# Designing a minibinder for a bacterial response regulator

The target is a response regulator from a Deltaproteobacteria bacterium.

Target sequence: MRRSVAPHHHRILVVEDDIELRDALGQLLEAEGYLVEFALDGSEALDRLEVPQPPCLILLDLMMPRVDGWQFRAAQVRNPKMAAIPVIVCSGAGNVGEKAASLGIPSYLQKPLDPDALLTLVRRYCEEREPEPAELN

Starting binder: NIMLRIYKKLKRRFLKRYKRIVKEYKEHLASKKADKATTERLEMLIEFLEMLIEYAERMIKIVEAQ

Structure prediction before any mutation:
């Protein structure tokens, strides 16, 4: 029997260099039923996206010490295989909305992350995606 | 029902762990041995963990009311 609730793997890539924040995010998302993968910086994030089945969502911290979030985003949009993966921008710095807009990313969260706001956005991208007009799934 | 009991057990262990971590971080900050950057990082993390604890407590209450 076909199960419509789990057709997408529900994989999330979390790009965050703070090990304690990564662990807490992983625990929250896994308790909600998602499969969580981690990357410490933008370079590792790009490596993890070299897979046949991309994640349904990327949580991206903009401020990382090596390959930062801006560098990751530039590489992502240049690669057609990765460009369509939704991104939520996370930042502790001010003007997160303006920073997300400059990257062409509509969804953002100000740190410290509110679990309710985070899960609302996550569900939107991983469970409540809009059907395409020609292929109503 | 058994999935509901498993869910509640996992959430309680989650709460216990993060409450302990918050307590340890607050004790570390109270000792005043952390440098400025570490203090700011831990304060931000404590705030996140406290919101996470509150979220988990709410979810357990909602599940218990069903």
């Amino acid at each position: 029997m076909r199960r419509s609730v789990a057709p997408h793997h529900h994989r999330i890539l979390v790009v965050e260099d703070d090990i304690e924040l990564r662990d807490a995010l992983g625990q929250l998302l896994e308790a909600e039923g998602y499969l969580v993968e981690f990357a410490l910086d933008g370079s590792e994030a790009l490596d993890r996206l070299e897979v046949p089945q991309p994640p349904c969502l990327i949580l991206l911290d903009l401020m990382m010490p090596r390959v930062d979030g801006w560098q990751f985003r530039a590489a992502q949009v240049r690669n057609p295989k990765m460009a369509a993966i939704p991104v939520i921008v996370c930042s502790g710095a001010g003007n997160v909305g303006e920073k997300a807009a400059s990257l062409g990313i509509p969804s953002y969260l100000q740190k410290p992350l509110d679990p309710d706001a985070l899960l609302t956005l996550v569900r939107r991208y991983c469970e409540e995606r809009e059907p395409e007009p020609a292929e109503l799934n | 029902n058994i999935m509901l009991r498993i869910y509640k057990k996992l959430k309680r262990r989650f709460l216990k762990r993060y409450k302990r971590i918050v307590k340890e971080y607050k004790e570390h900050l109270a000792s005043k041995k952390a440098d400025k950057a570490t203090t700011e990082r831990l304060e931000m993390l404590i705030e996140f963990l406290e919101m996470l604890i509150e979220y988990a407590e709410r979810m357990i209450k909602i599940v218990e009311a069903q």

Every structure and binding outcome here is a prediction, with no experimental measurement behind it.

## The aromatic contacts and their neighbours

Problem: The starting binder is our template, the design to beat. Its Y18 hydrogen-bonds to target D23 and packs against A24 and Q27, while its R41 forms a salt bridge with target D18. Is predicted binding impaired by the swaps Y18N and R41L?

Solution: Yes, severely. No reliable complex emerges. Asparagine probably cannot cover the ring's surface, and leucine cannot pair with a carboxylate, but either loss could be responsible.

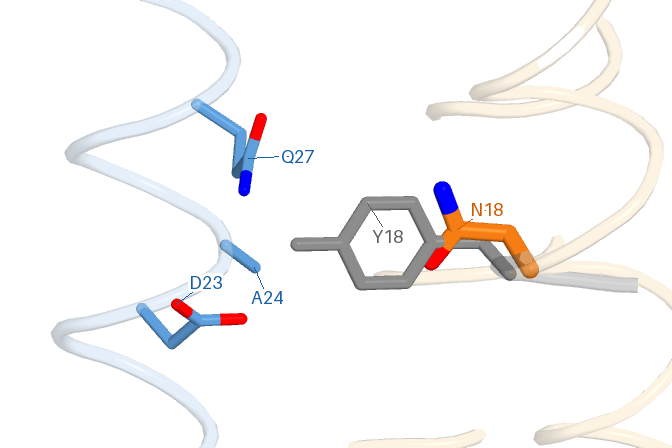
Y18N overlaid on the template's pose near target D23, A24 and Q27, with the old side chain gray, the new one orange and target residues blue. These views use one predicted model apiece and draw its polar contacts as dashes; only those that persist from model to model count as bonds in the text.

Problem: Binder F14 rests on target Q27, while R13 and A34 have no steady partner. How would R13N, F14Y and A34V change the modelled engagement?

Solution: They leave it about unchanged, so the template stays. Y14 still rests on Q27, and the other two remain free. Keeping the ring likely keeps the contact.

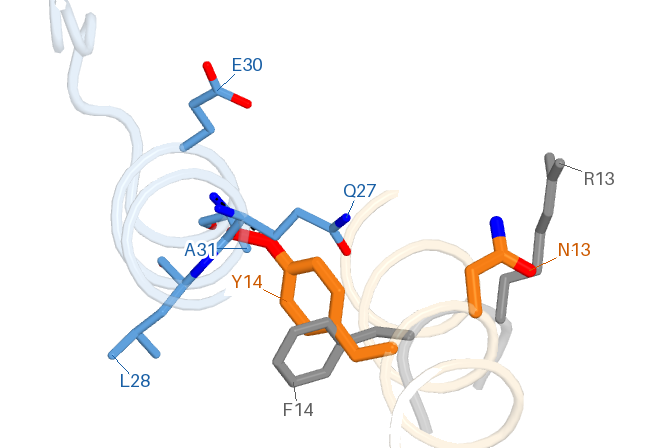
F14Y and R13N with target Q27, L28, E30 and A31.

Problem: Binder F48 sits among target L21, A24, L25 and L113, and Y18 touches D23, A24 and Q27. Where does a candidate with Y18D and F48S land relative to the template?

Solution: Below it in predicted binding. The binder docks differently: S48 only grazes target A93, and the new aspartate forms a salt bridge with target K111 but lies near the like-charged D61. Removing both rings probably costs the original site its grip.

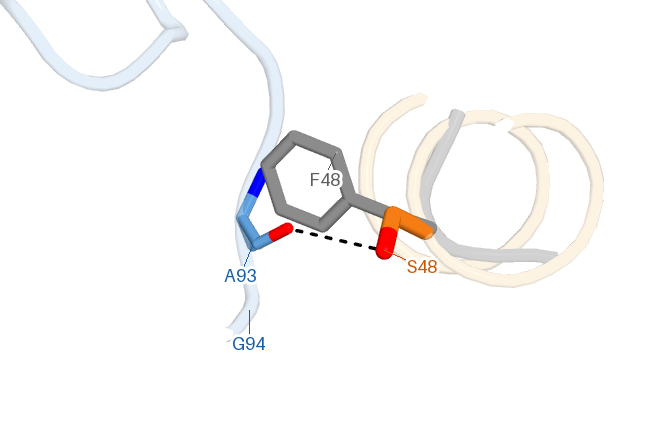
F48S near target A93 and G94, with the old binder overlaid on the new pose.

Problem: Binder Y7 brushes target E32, and L45 lies against target E20 and L21. How does the candidate with Y7L and L45A fare?

Solution: Far worse in the prediction, with no dependable docking. Alanine would leave target L21 less covered, a plausible cause, though Y7L may contribute.

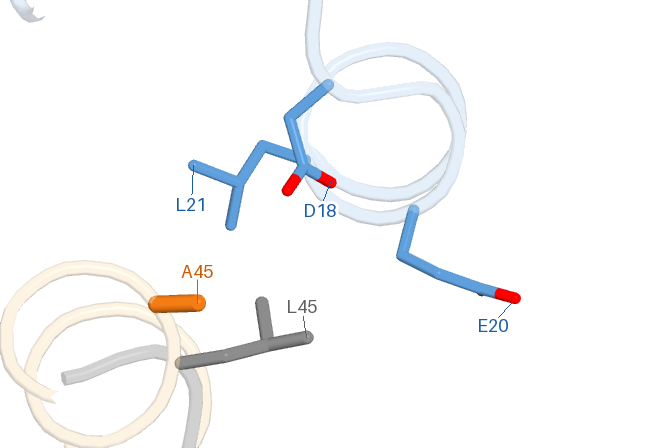
L45A with target D18, E20 and L21.

## The hydrophobic face of helix 2

Problem: Binder R41 pairs with target D18, F48 fills the patch around L21 and L25, and L52 contacts L28 and P115. Is computed binding impaired by R41F, F48Y and L52R?

Solution: Yes, heavily. The model cannot place the binder with confidence. The swaps remove a salt bridge and bring a hydroxyl and a charge to a greasy surface, where neither is likely to find a partner.

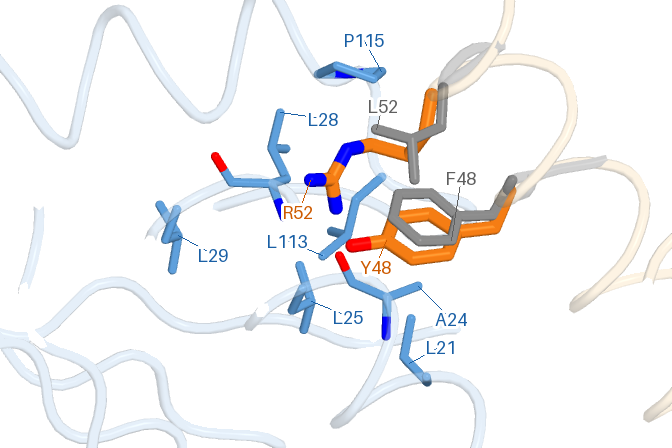
F48Y and L52R overlaid on the template's pose near target L21, L25, L28 and P115.

Problem: Binder F14 and Y18 both touch target Q27, and Y18 also reaches D23 and A24. How would F14Y with Y18E change engagement?

Solution: They weaken predicted engagement sharply, leaving no trustworthy pose. F14Y was tolerated earlier, so suspicion falls on Y18E, which trades a ring for a negative charge beside target D23.

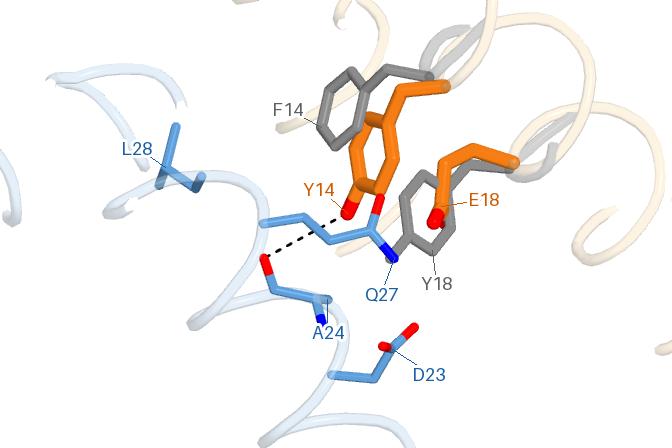
F14Y and Y18E with target D23, A24, Q27 and L28.

Problem: Binder K11 forms a salt bridge with target E32, F48 covers the leucine patch, and M51 lies along target P112, D114 and P115. Where does the candidate with K11S, F48R and M51Y land?

Solution: Far below the template, with no convincing complex predicted. Burying arginine among leucines is probably costly, although the lost bridge and bulkier residue 51 could also matter.

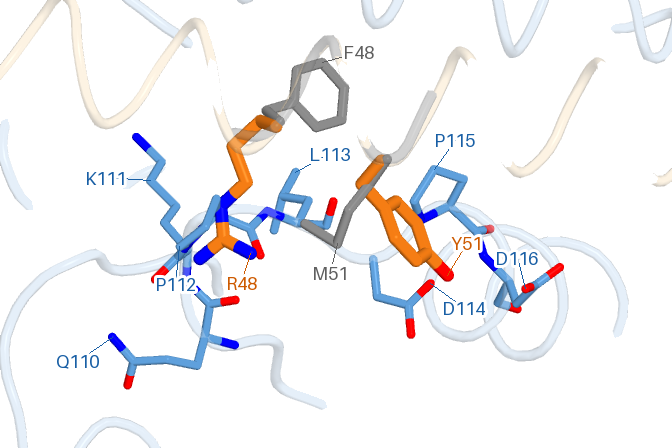
F48R and M51Y overlaid on the template's pose near target P112, L113, D114 and P115.

Problem: Now take F48R with M51E, replacing the same contacts with the target's leucines and proline-containing loop. How does this candidate fare?

Solution: Its predicted binding is much worse, and no stable placement emerges. Keeping binder K11 is not enough. Both swaps put charge on a largely nonpolar surface, and the glutamate may also repel target D114.

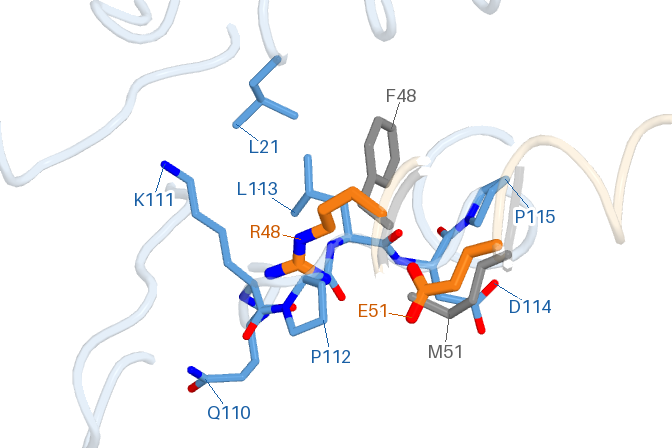
F48R and M51E overlaid on the template's pose near target L21, P112, L113 and D114.

Problem: Binder R41 pairs with target D18, and L52 touches target L28 and P115. Is predicted binding impaired by R41W and L52Q?

Solution: Yes, greatly. The docking becomes uncertain. Tryptophan offers no positive charge, and glutamine likely suits a nonpolar contact poorly, but their effects cannot be separated.

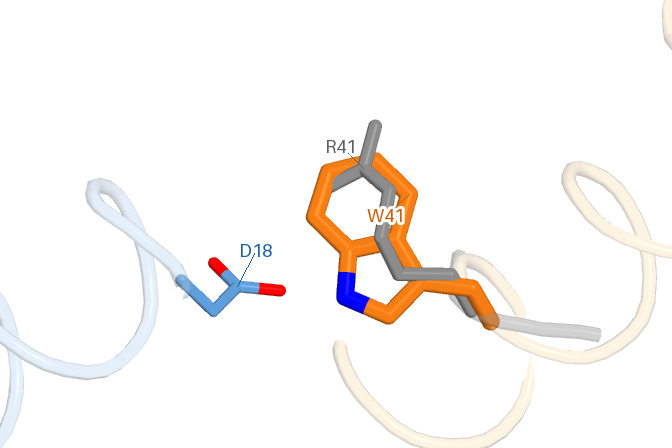
R41W overlaid on the template's pose near target D18.

## Helix 1 and the edges of the interface

Problem: Binder K11 and R17 form salt bridges with target E32 and D23, respectively. How would K11G and R17M change engagement?

Solution: They greatly weaken it in the model, which finds no reliable arrangement. Both charge pairs become impossible, and glycine may also loosen helix 1.

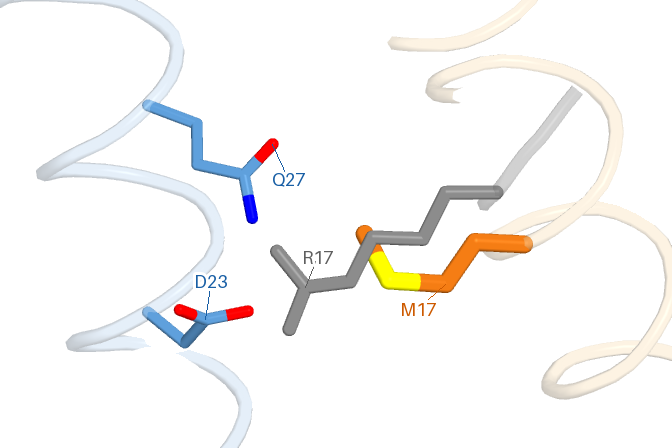
R17M with target D23 and Q27.

Problem: Binder F14 touches target Q27, A30 has no steady contact, and L49 skims target A24. Where does the candidate with F14Y, A30N and L49H land?

Solution: Far above the template in predicted binding, and it becomes the new template. Y14 reaches target Q27 and A31, H49 lightly touches E20 and A24, and N30 stays free. Binder Y7 now packs against target E32, while E54 approaches the like-charged D116. Binder R17 loses its bridge, and Y18 its packing on A24 and Q27. These mixed changes hardly explain the gain. Since F14Y appeared in a neutral candidate, the other swaps or the combination probably matter.

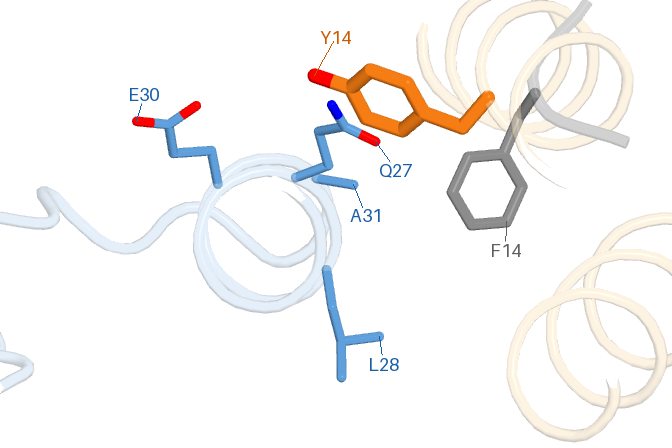
F14Y with target Q27, L28, E30 and A31.

Problem: In this template, binder L10 touches target A31, and E47 rests on target P112. How does the candidate with L10V and E47K fare?

Solution: It is predicted to fare better, and both swaps are carried forward. V10 and K47 keep the same partners, while binder M51 loses touch with P112. Lysine might suit this acidic target, but no new salt bridge supports that idea.

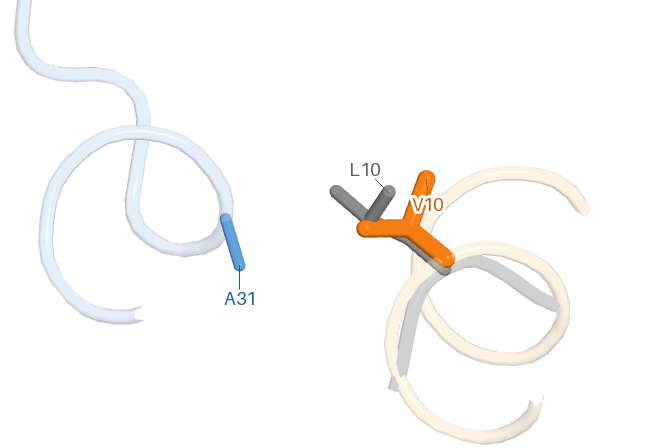
L10V with target A31.

Problem: Binder R17 now leans on target Q27, and T39 has no steady partner. Is computed binding impaired by R17A and T39V?

Solution: Not at all; it is enhanced, and this candidate becomes the template. A17 grazes target E20, V39 stays free, and the pose shifts. Binder I6 meets target A31, R13 meets Q27, and Y14 hydrogen-bonds to the backbone of L28. Binder Y7 and V10 lose their packing, and K11 its bridge to E32. A smaller residue 17 may let helix 1 settle differently, though T39V could share the credit.

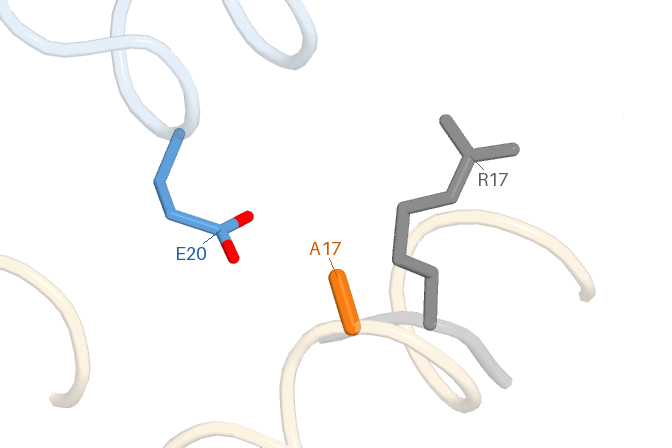
R17A near target E20, with the old binder overlaid on the new pose.

## The rings on both helices

Problem: Binder Y14 packs against target Q27 and bonds to the L28 backbone, while N30 has no steady contact. How would Y14F and N30A change engagement?

Solution: They weaken predicted engagement drastically, and no credible pose remains. Phenylalanine cannot make that hydrogen bond, but N30 might also matter through the binder's own shape.

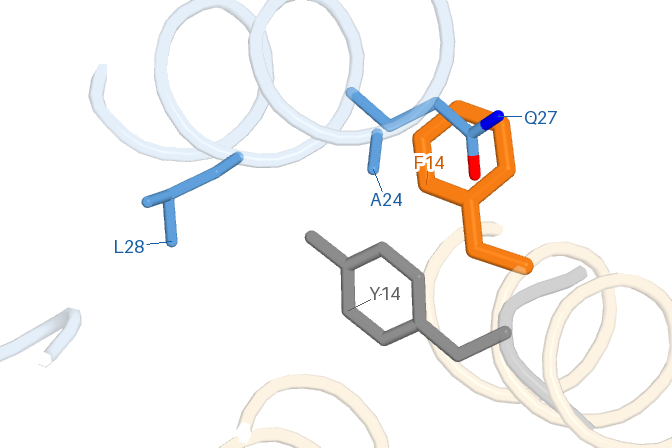
Y14F overlaid on the template's pose near target A24, Q27 and L28.

Problem: Now pair Y14F, which removes that same hydroxyl, with K47E at the contact with target P112. Where does this candidate land?

Solution: On par in the prediction, so the template stays. F14 packs against target A24, Q27 and L28, E47 keeps P112, and binder V10 gains Q27. The hydroxyl seems dispensable here, as does the positive charge at 47. That points to N30A, alone or in combination, in the previous loss, though contacts do not explain why.

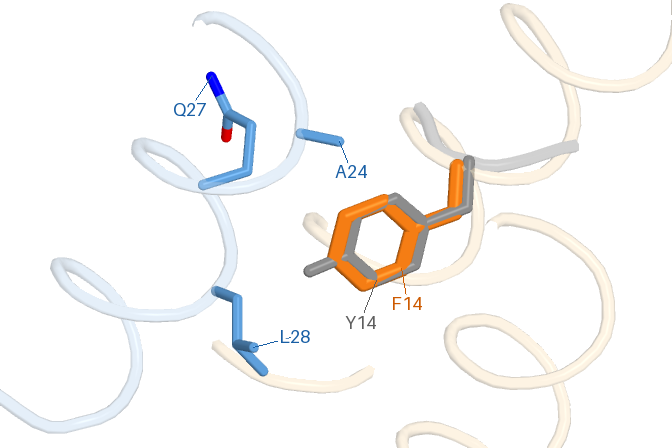
Y14F with target A24, Q27 and L28.

Problem: Binder F48 still fills the leucine patch, while Y55 packs against target L28, P115 and L119 and hydrogen-bonds to E32. How does the candidate with F48Y and Y55M fare?

Solution: Far worse in predicted binding, without a well-defined complex. The patch probably resists a buried hydroxyl, and methionine gives up both the ring and its hydrogen bond. Either could be decisive.

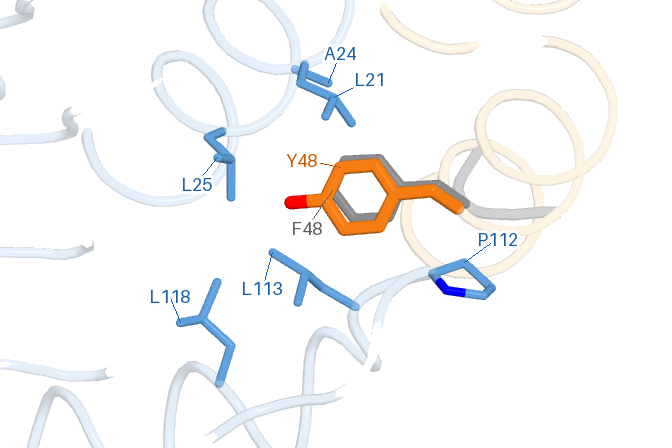
F48Y overlaid on the template's pose near target L21, A24, L25 and L113.

## What the target wants

The best design carries L10V, F14Y, R17A, A30N, T39V, E47K and L49H. It is predicted to bind far better than the start, with a confidently modelled interface.

Final binder: NIMLRIYKKVKRRYLKAYKRIVKEYKEHLNSKKADKATVERLEMLIKFHEMLIEYAERMIKIVEAQ

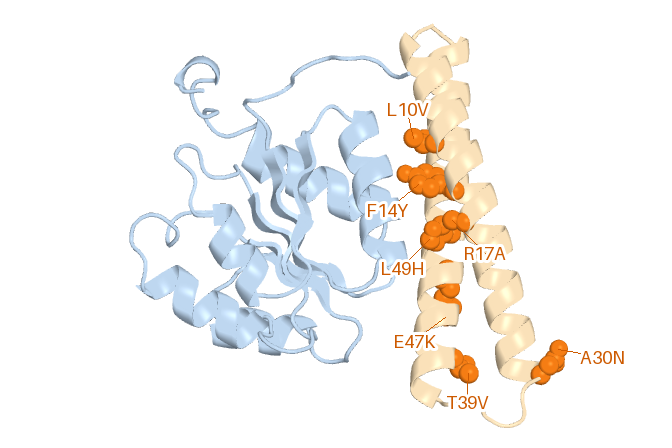
The final complex, with the target pale blue, the binder pale orange and side chains that differ from the start as orange spheres.

The predictions favor a nonpolar face on helix 2. Binder F48 covers target L21, A24, L25 and L113, flanked by M44, L45, M51 and L52. Binder Y55 extends this face and hydrogen-bonds to target E32. Around it, binder R20, R41 and R58 pair with target E20, D18 and D116, respectively.

On helix 1, they favor an aromatic residue at 14 against target Q27, supported by binder I6, Y7 and R13. Alanine suits position 17 in the final pose. N30 and H49 are worth keeping, although their roles are unclear.

They disfavor polar or charged replacements at 48 and 52, shrinking L45, removing R41's charge, and putting asparagine or an acid at 18. Because every candidate combines swaps, each of these preferences remains an inference.